Scientist: The target is a Fusarium 6-phosphogluconate dehydrogenase NADP-binding domain-containing protein: MVQEGDVGEKLFVECSTISPELVDKIAKLMIDRGAEFVSSPVFGPPQMANSGKLIFATAGAKSSIERIRPYIKDVMGRDEISFEDEPHRSASRFKLIGNAFALNAITQLSESLTLAEKSAINPAMVKRFADIMYGGIYSVYSGRMISGEYWTRSEPYASHIAMKDIKHLLGLGQEANMELKNAQIGLVYLKMAMEKSSGDQADINAIYSAVRKARTSS

The starting nanobody, numbered sequentially, is: QVQLVESGGGLVQAGGSLRLSCAASGRTSSILIMGWFRQAPGKERESVAAIIVKKDRPHYADSVKGRFTISRDNSKNTVYLQMNSLKPEDTAVYYCAAFVKVDPFHYRLTLYWGQGTQVTVSS

Predicted structure:
Amino acid sequence: MVQEGDVGEKLFVECSTISPELVDKIAKLMIDRGAEFVSSPVFGPPQMANSGKLIFATAGAKSSIERIRPYIKDVMGRDEISFEDEPHRSASRFKLIGNAFALNAITQLSESLTLAEKSAINPAMVKRFADIMYGGIYSVYSGRMISGEYWTRSEPYASHIAMKDIKHLLGLGQEANMELKNAQIGLVYLKMAMEKSSGDQADINAIYSAVRKARTSS
Amino acid sequence: QVQLVESGGGLVQAGGSLRLSCAASGRTSSILIMGWFRQAPGKERESVAAIIVKKDRPHYADSVKGRFTISRDNSKNTVYLQMNSLKPEDTAVYYCAAFVKVDPFHYRLTLYWGQGTQVTVSS
Repeated sequence: MVQEGDVGEKLFVECSTISPELVDKIAKLMIDRGAEFVSSPVFGPPQMANSGKLIFATAGAKSSIERIRPYIKDVMGRDEISFEDEPHRSASRFKLIGNAFALNAITQLSESLTLAEKSAINPAMVKRFADIMYGGIYSVYSGRMISGEYWTRSEPYASHIAMKDIKHLLGLGQEANMELKNAQIGLVYLKMAMEKSSGDQADINAIYSAVRKARTSS
Repeated sequence: QVQLVESGGGLVQAGGSLRLSCAASGRTSSILIMGWFRQAPGKERESVAAIIVKKDRPHYADSVKGRFTISRDNSKNTVYLQMNSLKPEDTAVYYCAAFVKVDPFHYRLTLYWGQGTQVTVSS
């Protein structure tokens, strides 16, 4: 008689960003061996876990999600977007869609600040508007752009990692037969930023440097 | 692997106090969160208190705030639940639990449980 190893009776939570297909394969392997499995990608940088500010997207069996909810939502995070009793891929797909929001905000802010600068509008006024109207990531990202800290951050969302995440997003678009034009534009700028010395290690907000240097013929 | 062993349960009169202990062994350096759950007869298992190990930051269920205190030994292998002003509705099996990082790709966690310890609060 062969027994499953120590995987049985354990509950695993996958918080990393991986493809929807891979998470389904991992979930099947774990569940077939008697384990519980929850897909739970997160929104927010690691330091937000320490302050309880992460947002968790969860997918899997409702009973499994309920078992971990007090530790993820009420301790590490401020909220949860739950896909109870849905395929594990649902949370991974949602994470990619949510990442598109962040990429688009970075691209939008990069162009808005650049346009302001080139139109004799103080970029600090654009940041003030973003702070008043939106807050959140618009405040954080515009601050990083104006300060230039995207080159020097000790814990960046490194551009080479962001590149892999954007490729997963574009892959989801291909599966849906939908062209993600905004994401494609963001990818172009990201590639330009990565061509600079040490640019692949810079925070994804280095897209701002690429937009500022982009030239148009007319 | 992580193993969790609870102790300190027992019978106590309403208004009394108990202190539960949970000793962790094995790969304890990978523990991110430790906490206590409880399950009363005929009820679902519910969270009581949790602590983020590296920051010593506690969280409590509303039903126990002000009465229960979660703390950790500086050795980082033992977590305590000080239960004061106990009520009959606190009667349950109390389980220690730990979220442990188990994957080299980062951010894959697993939840380990202890065997449970009975707390009975008589009127």

Colleague: All structures and effects on binding here are computed predictions, not measurements.

Scientist: Is the R108H, T110L mutant predicted to bind more weakly than the starting template, or more strongly?

Colleague: Far more weakly, the prediction says. In the template's CDR3, R108 forms a salt bridge with target E14, and T110 rests against target F12. Histidine is shorter and mostly uncharged, so it may not sustain that bridge, but the mutant's placement is too uncertain to tell.

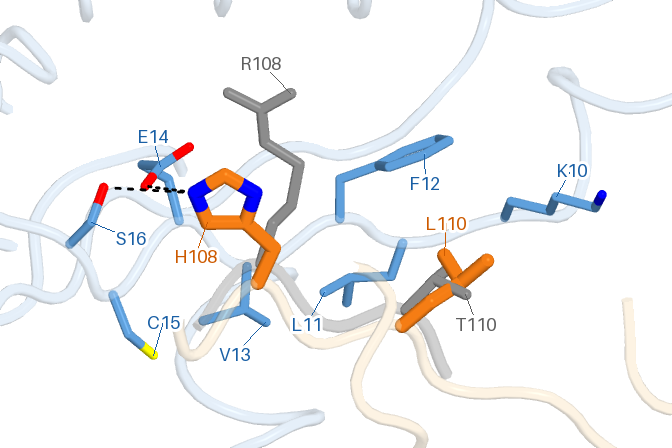
R108H and T110L near target F12 and E14, with old side chains gray, new ones orange and target residues blue. Throughout, dashed lines are the polar contacts of just the one model drawn; only those that persist from model to model count as bonds in the text.

Scientist: Is R57K with T110N an upgrade?

Colleague: No, a predicted downgrade, again without a reliable binding position. R57, in CDR2, hydrogen-bonds to the backbone of target N50 and V75. Lysine keeps the charge but lacks arginine's spread of donors, while asparagine lacks threonine's methyl group beside target F12. Either could matter.

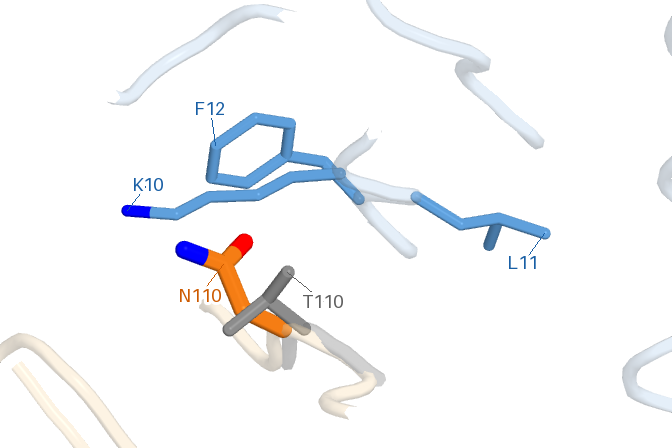
T110N laid onto the earlier design's pose, near target K10, L11 and F12.

Scientist: Is predicted binding lower or higher after F99L and Y107F?

Colleague: Much higher in the model, so this becomes the template. In CDR3, L99 touches the same target residues as the phenylalanine did: I68, Y71 and M76. F107 keeps its contacts with target C15, adds backbone hydrogen bonding to S16, and reaches V42 and P46. Dropping the hydroxyl plausibly suits that nonpolar patch, though the mutations' shares can't be separated.

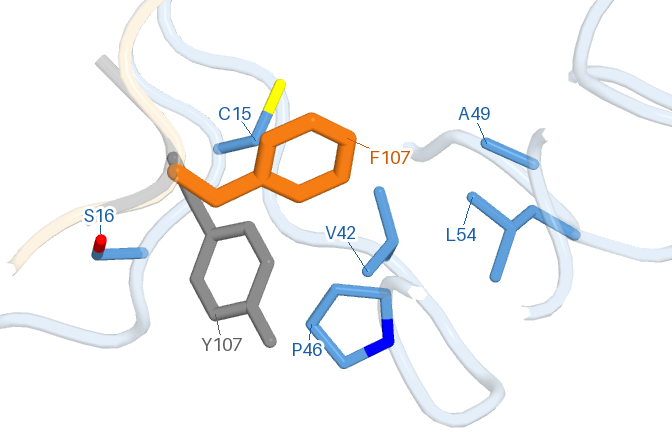
Y107F among target C15, S16, V42 and P46.

Scientist: Do L32V and L109F reduce modelled binding?

Colleague: Yes, they are predicted to. Position 32, in CDR1, has no lasting target contact either way. F109 keeps leucine's backbone bond to target V13 and its contact with C15, and adds M76. However, binder H106 leaves target S16, and binder T110 loses the template's hydrogen bond to target L11. The bulkier ring may shift the loop.

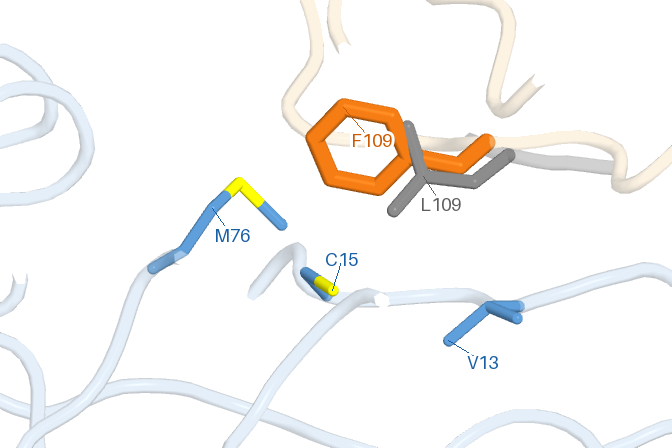
L109F beside target V13, C15 and M76.

Scientist: Is R108W with T110L expected to bind more weakly than the template, or more strongly?

Colleague: Much more weakly, as modelled. W108 spreads over target F12, E14, I26 and F37 and hydrogen-bonds to E14, but the salt bridge is gone. L110 touches target K10 and F12 yet loses the bond to L11, and binder R57 loses its bond to target V75. Extra nonpolar contact apparently cannot cover those losses.

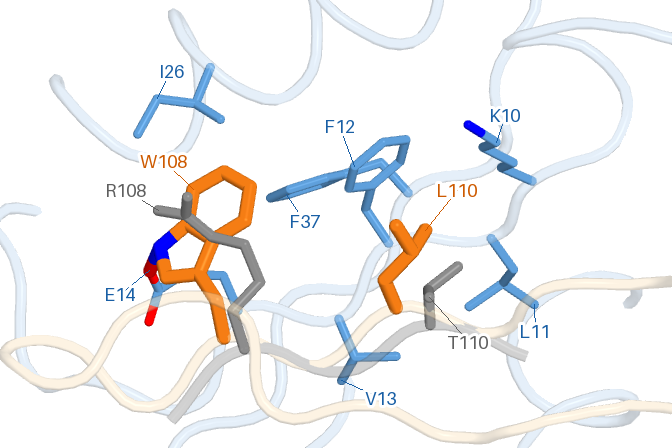
R108W and T110L with target K10, F12, E14, I26 and F37.

Scientist: Is I52F with T110W an upgrade?

Colleague: No, more of a sidegrade in the prediction, so the template stays. F52, in CDR2, keeps target N50 and V75 and gains M76, which binder L99 loses. W110 trades the L11 hydrogen bond and F12 contact for packing against target V7, K10 and L11. Gains and losses may cancel, so threonine's hydrogen bond seems dispensable here.

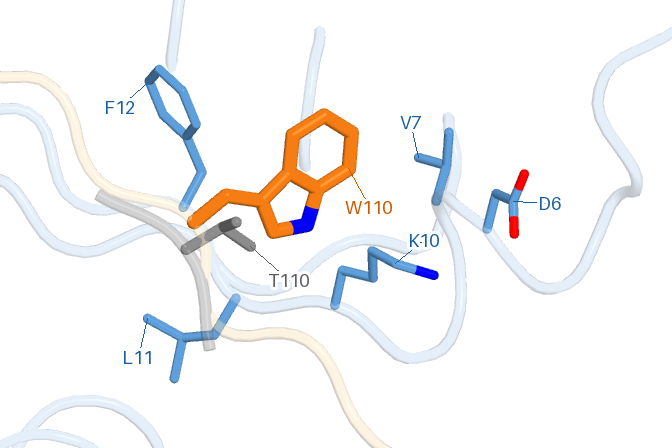
T110W near target V7, K10, L11 and F12.

Scientist: Is computed binding lower or higher after A97V and F107I?

Colleague: Far lower, as modelled. Position 97, at the base of CDR3, touches target Y71 either way. I107 stays on target C15 but loses V42, P46 and one backbone bond to S16, and binder R108 packs less against target E14. A short, branched side chain probably cannot span the patch the ring covers.

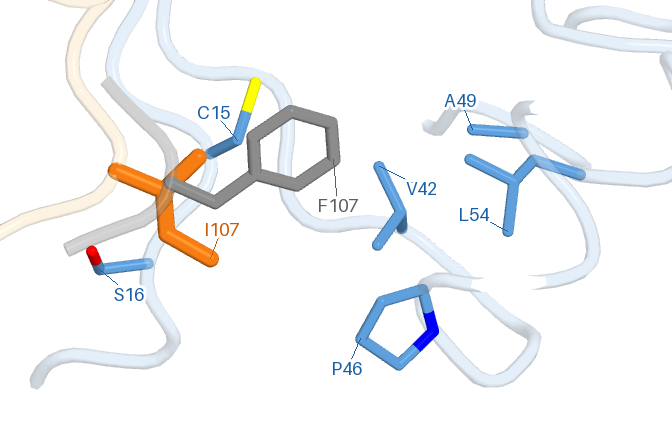
F107I with target C15, S16, V42 and P46.

Scientist: Are R57T and L111P expected to reduce binding?

Colleague: Yes, sharply, by the prediction. T57 loses arginine's bond to target V75 and finds no lasting replacement. In CDR3, P111 touches target L11 and I68 but gives up Y71 and the backbone bond to L11. Proline has no amide hydrogen to donate, which probably disrupts the loop's pairing with that target strand.

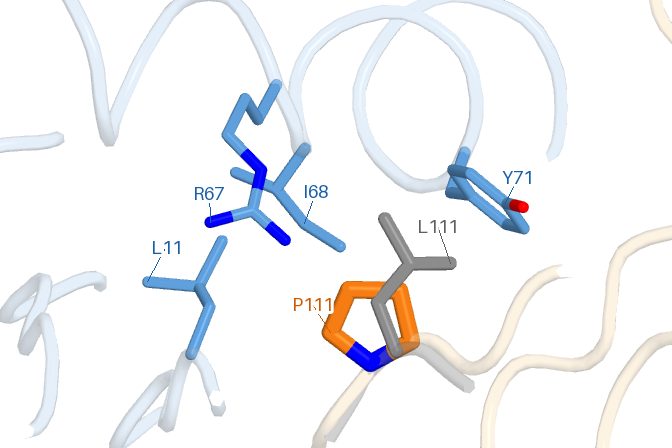
L111P near target L11, I68 and Y71.

Scientist: Is H59R with R108F predicted to bind more weakly, or more strongly?

Colleague: More weakly, the model suggests. In CDR2, R59 preserves histidine's bond to the target D74 backbone and its contact with V75. F108 touches target F12, V13, E14 and M30 but cannot form a salt bridge, which may be the cost. Binder R57, L99 and L111 also each lose a contact.

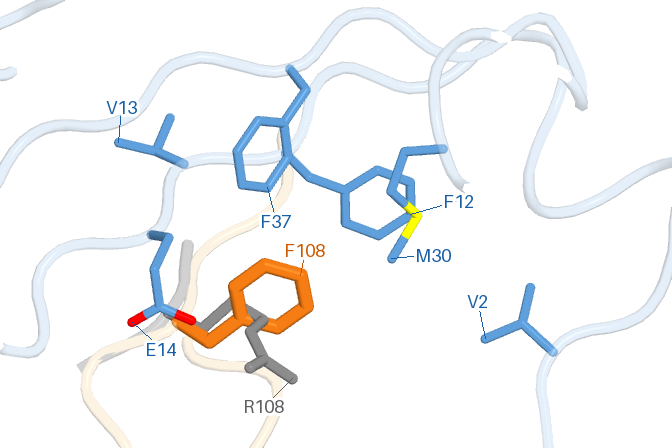
R108F among target F12, V13, E14 and M30.

Scientist: Is F107L with L109Y an upgrade?

Colleague: No, a large predicted downgrade. L107 keeps backbone bonds to target C15 and S16 but, like isoleucine, misses V42 and P46, again suggesting that the ring matters. Y109 makes only the contacts leucine already had, and binder T110 loses its bond to target L11, as it does with F109.

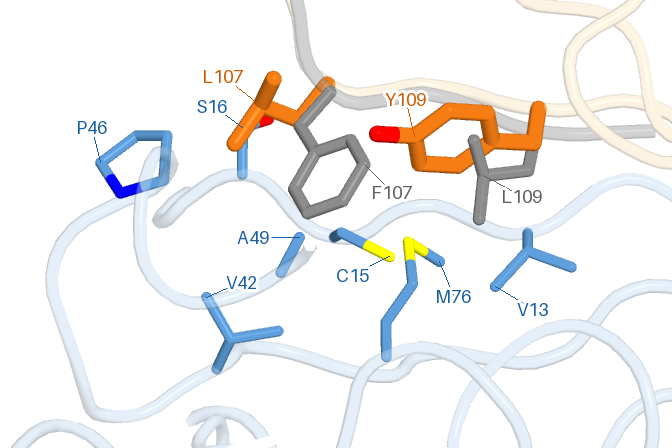
F107L and L109Y with target V13, C15, S16, V42 and P46.

Scientist: Is modelled binding lower or higher after L99F and T110N?

Colleague: It is expected to be much lower. F99 keeps target I68 and Y71 but loses M76, and N110 touches target F12 without bonding to L11. Binder A97 and L111 both come off target Y71, so the ring may crowd that cluster. Still, T110N appears in another predicted downgrade, so phenylalanine can't take all the blame.

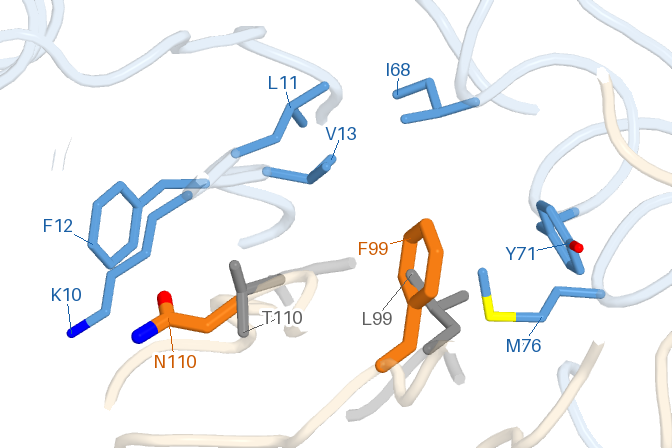
L99F and T110N with target L11, F12, I68, Y71 and M76.

Scientist: Do I52V and V102I reduce computed binding?

Colleague: No, predicted binding increases, and this mutant becomes the template. The smaller V52 still touches target N50 and V75. In CDR3, I102 reaches target F12, where valine had no lasting contact, though binder L111 loses target I68. The added nonpolar contact could explain the gain, but neither mutation is tested alone.

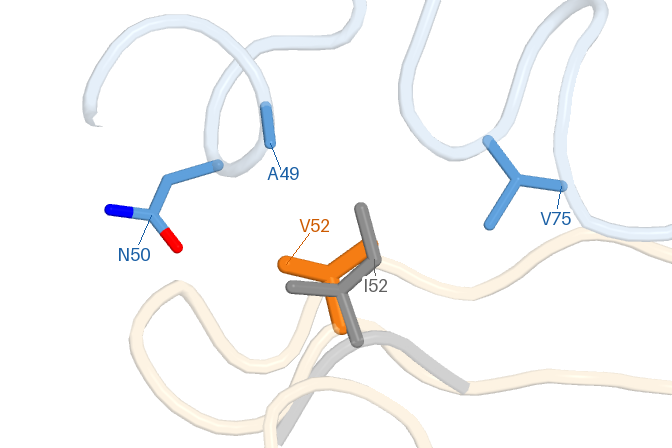
I52V beside target A49, N50 and V75.

Scientist: Is R57H with H106T expected to bind more weakly, or more strongly?

Colleague: Far more weakly, by the prediction. In this template, R57 bonds to the backbone of target N50, D74 and V75 and lies against S51. H57 keeps none of that, presumably because it is too short. T106, in CDR3, only grazes target S16, where histidine packed. Binder R45 also approaches target R67, a potentially repulsive pairing.

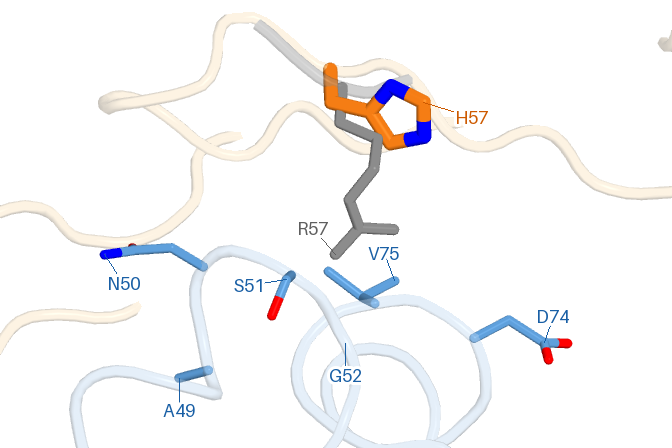
R57H near target N50, S51, D74 and V75.

Scientist: Is I33G with R108K an upgrade?

Colleague: No, a steep computed downgrade. I33, in CDR1, packs against target Y71, V75 and M76, whereas glycine scarcely reaches Y71. Binder V52 and R57 lose target N50 too. K108 retains the salt bridge to target E14, so the missing isoleucine side chain is the likelier cause.

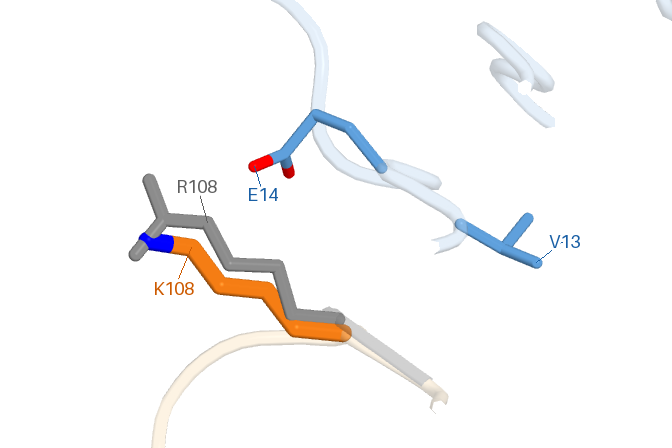
R108K beside target V13 and E14.

Scientist: Which design comes out best overall?

Colleague: The one carrying I52V, F99L, V102I and Y107F. It is predicted to bind far better than the starting nanobody, with a confidently modelled interface: QVQLVESGGGLVQAGGSLRLSCAASGRTSSILIMGWFRQAPGKERESVAAIVVKKDRPHYADSVKGRFTISRDNSKNTVYLQMNSLKPEDTAVYYCAALVKIDPFHFRLTLYWGQGTQVTVSS

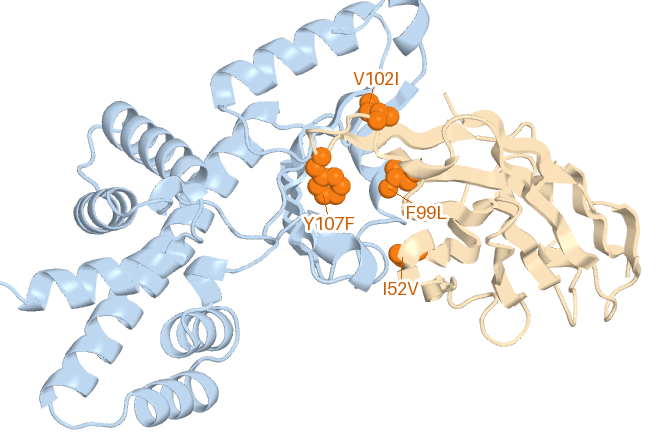
The final complex, with the target pale blue, the binder pale orange and side chains that differ from the start as orange spheres.

Scientist: What does this target want from a binder?

Colleague: The predictions favor a CDR3 that pairs its backbone with the target's L11 to S16 stretch. Along it, they favor phenylalanine at binder 107 for target V42 and P46, arginine at 108 for target E14, and leucines at 109 and 111. Binder I102 and T110 cover target F12.

Around target Y71, V75 and M76, they favor aliphatic side chains at binder 33, 52 and 99, with the long R57 donating hydrogen bonds to nearby target backbone.

They disfavor glycine at 33, replacing R57, losing the ring at 107 or the charge at 108, aromatics at 109 and proline at 111. Since every mutant pairs two mutations, each of these preferences remains an inference.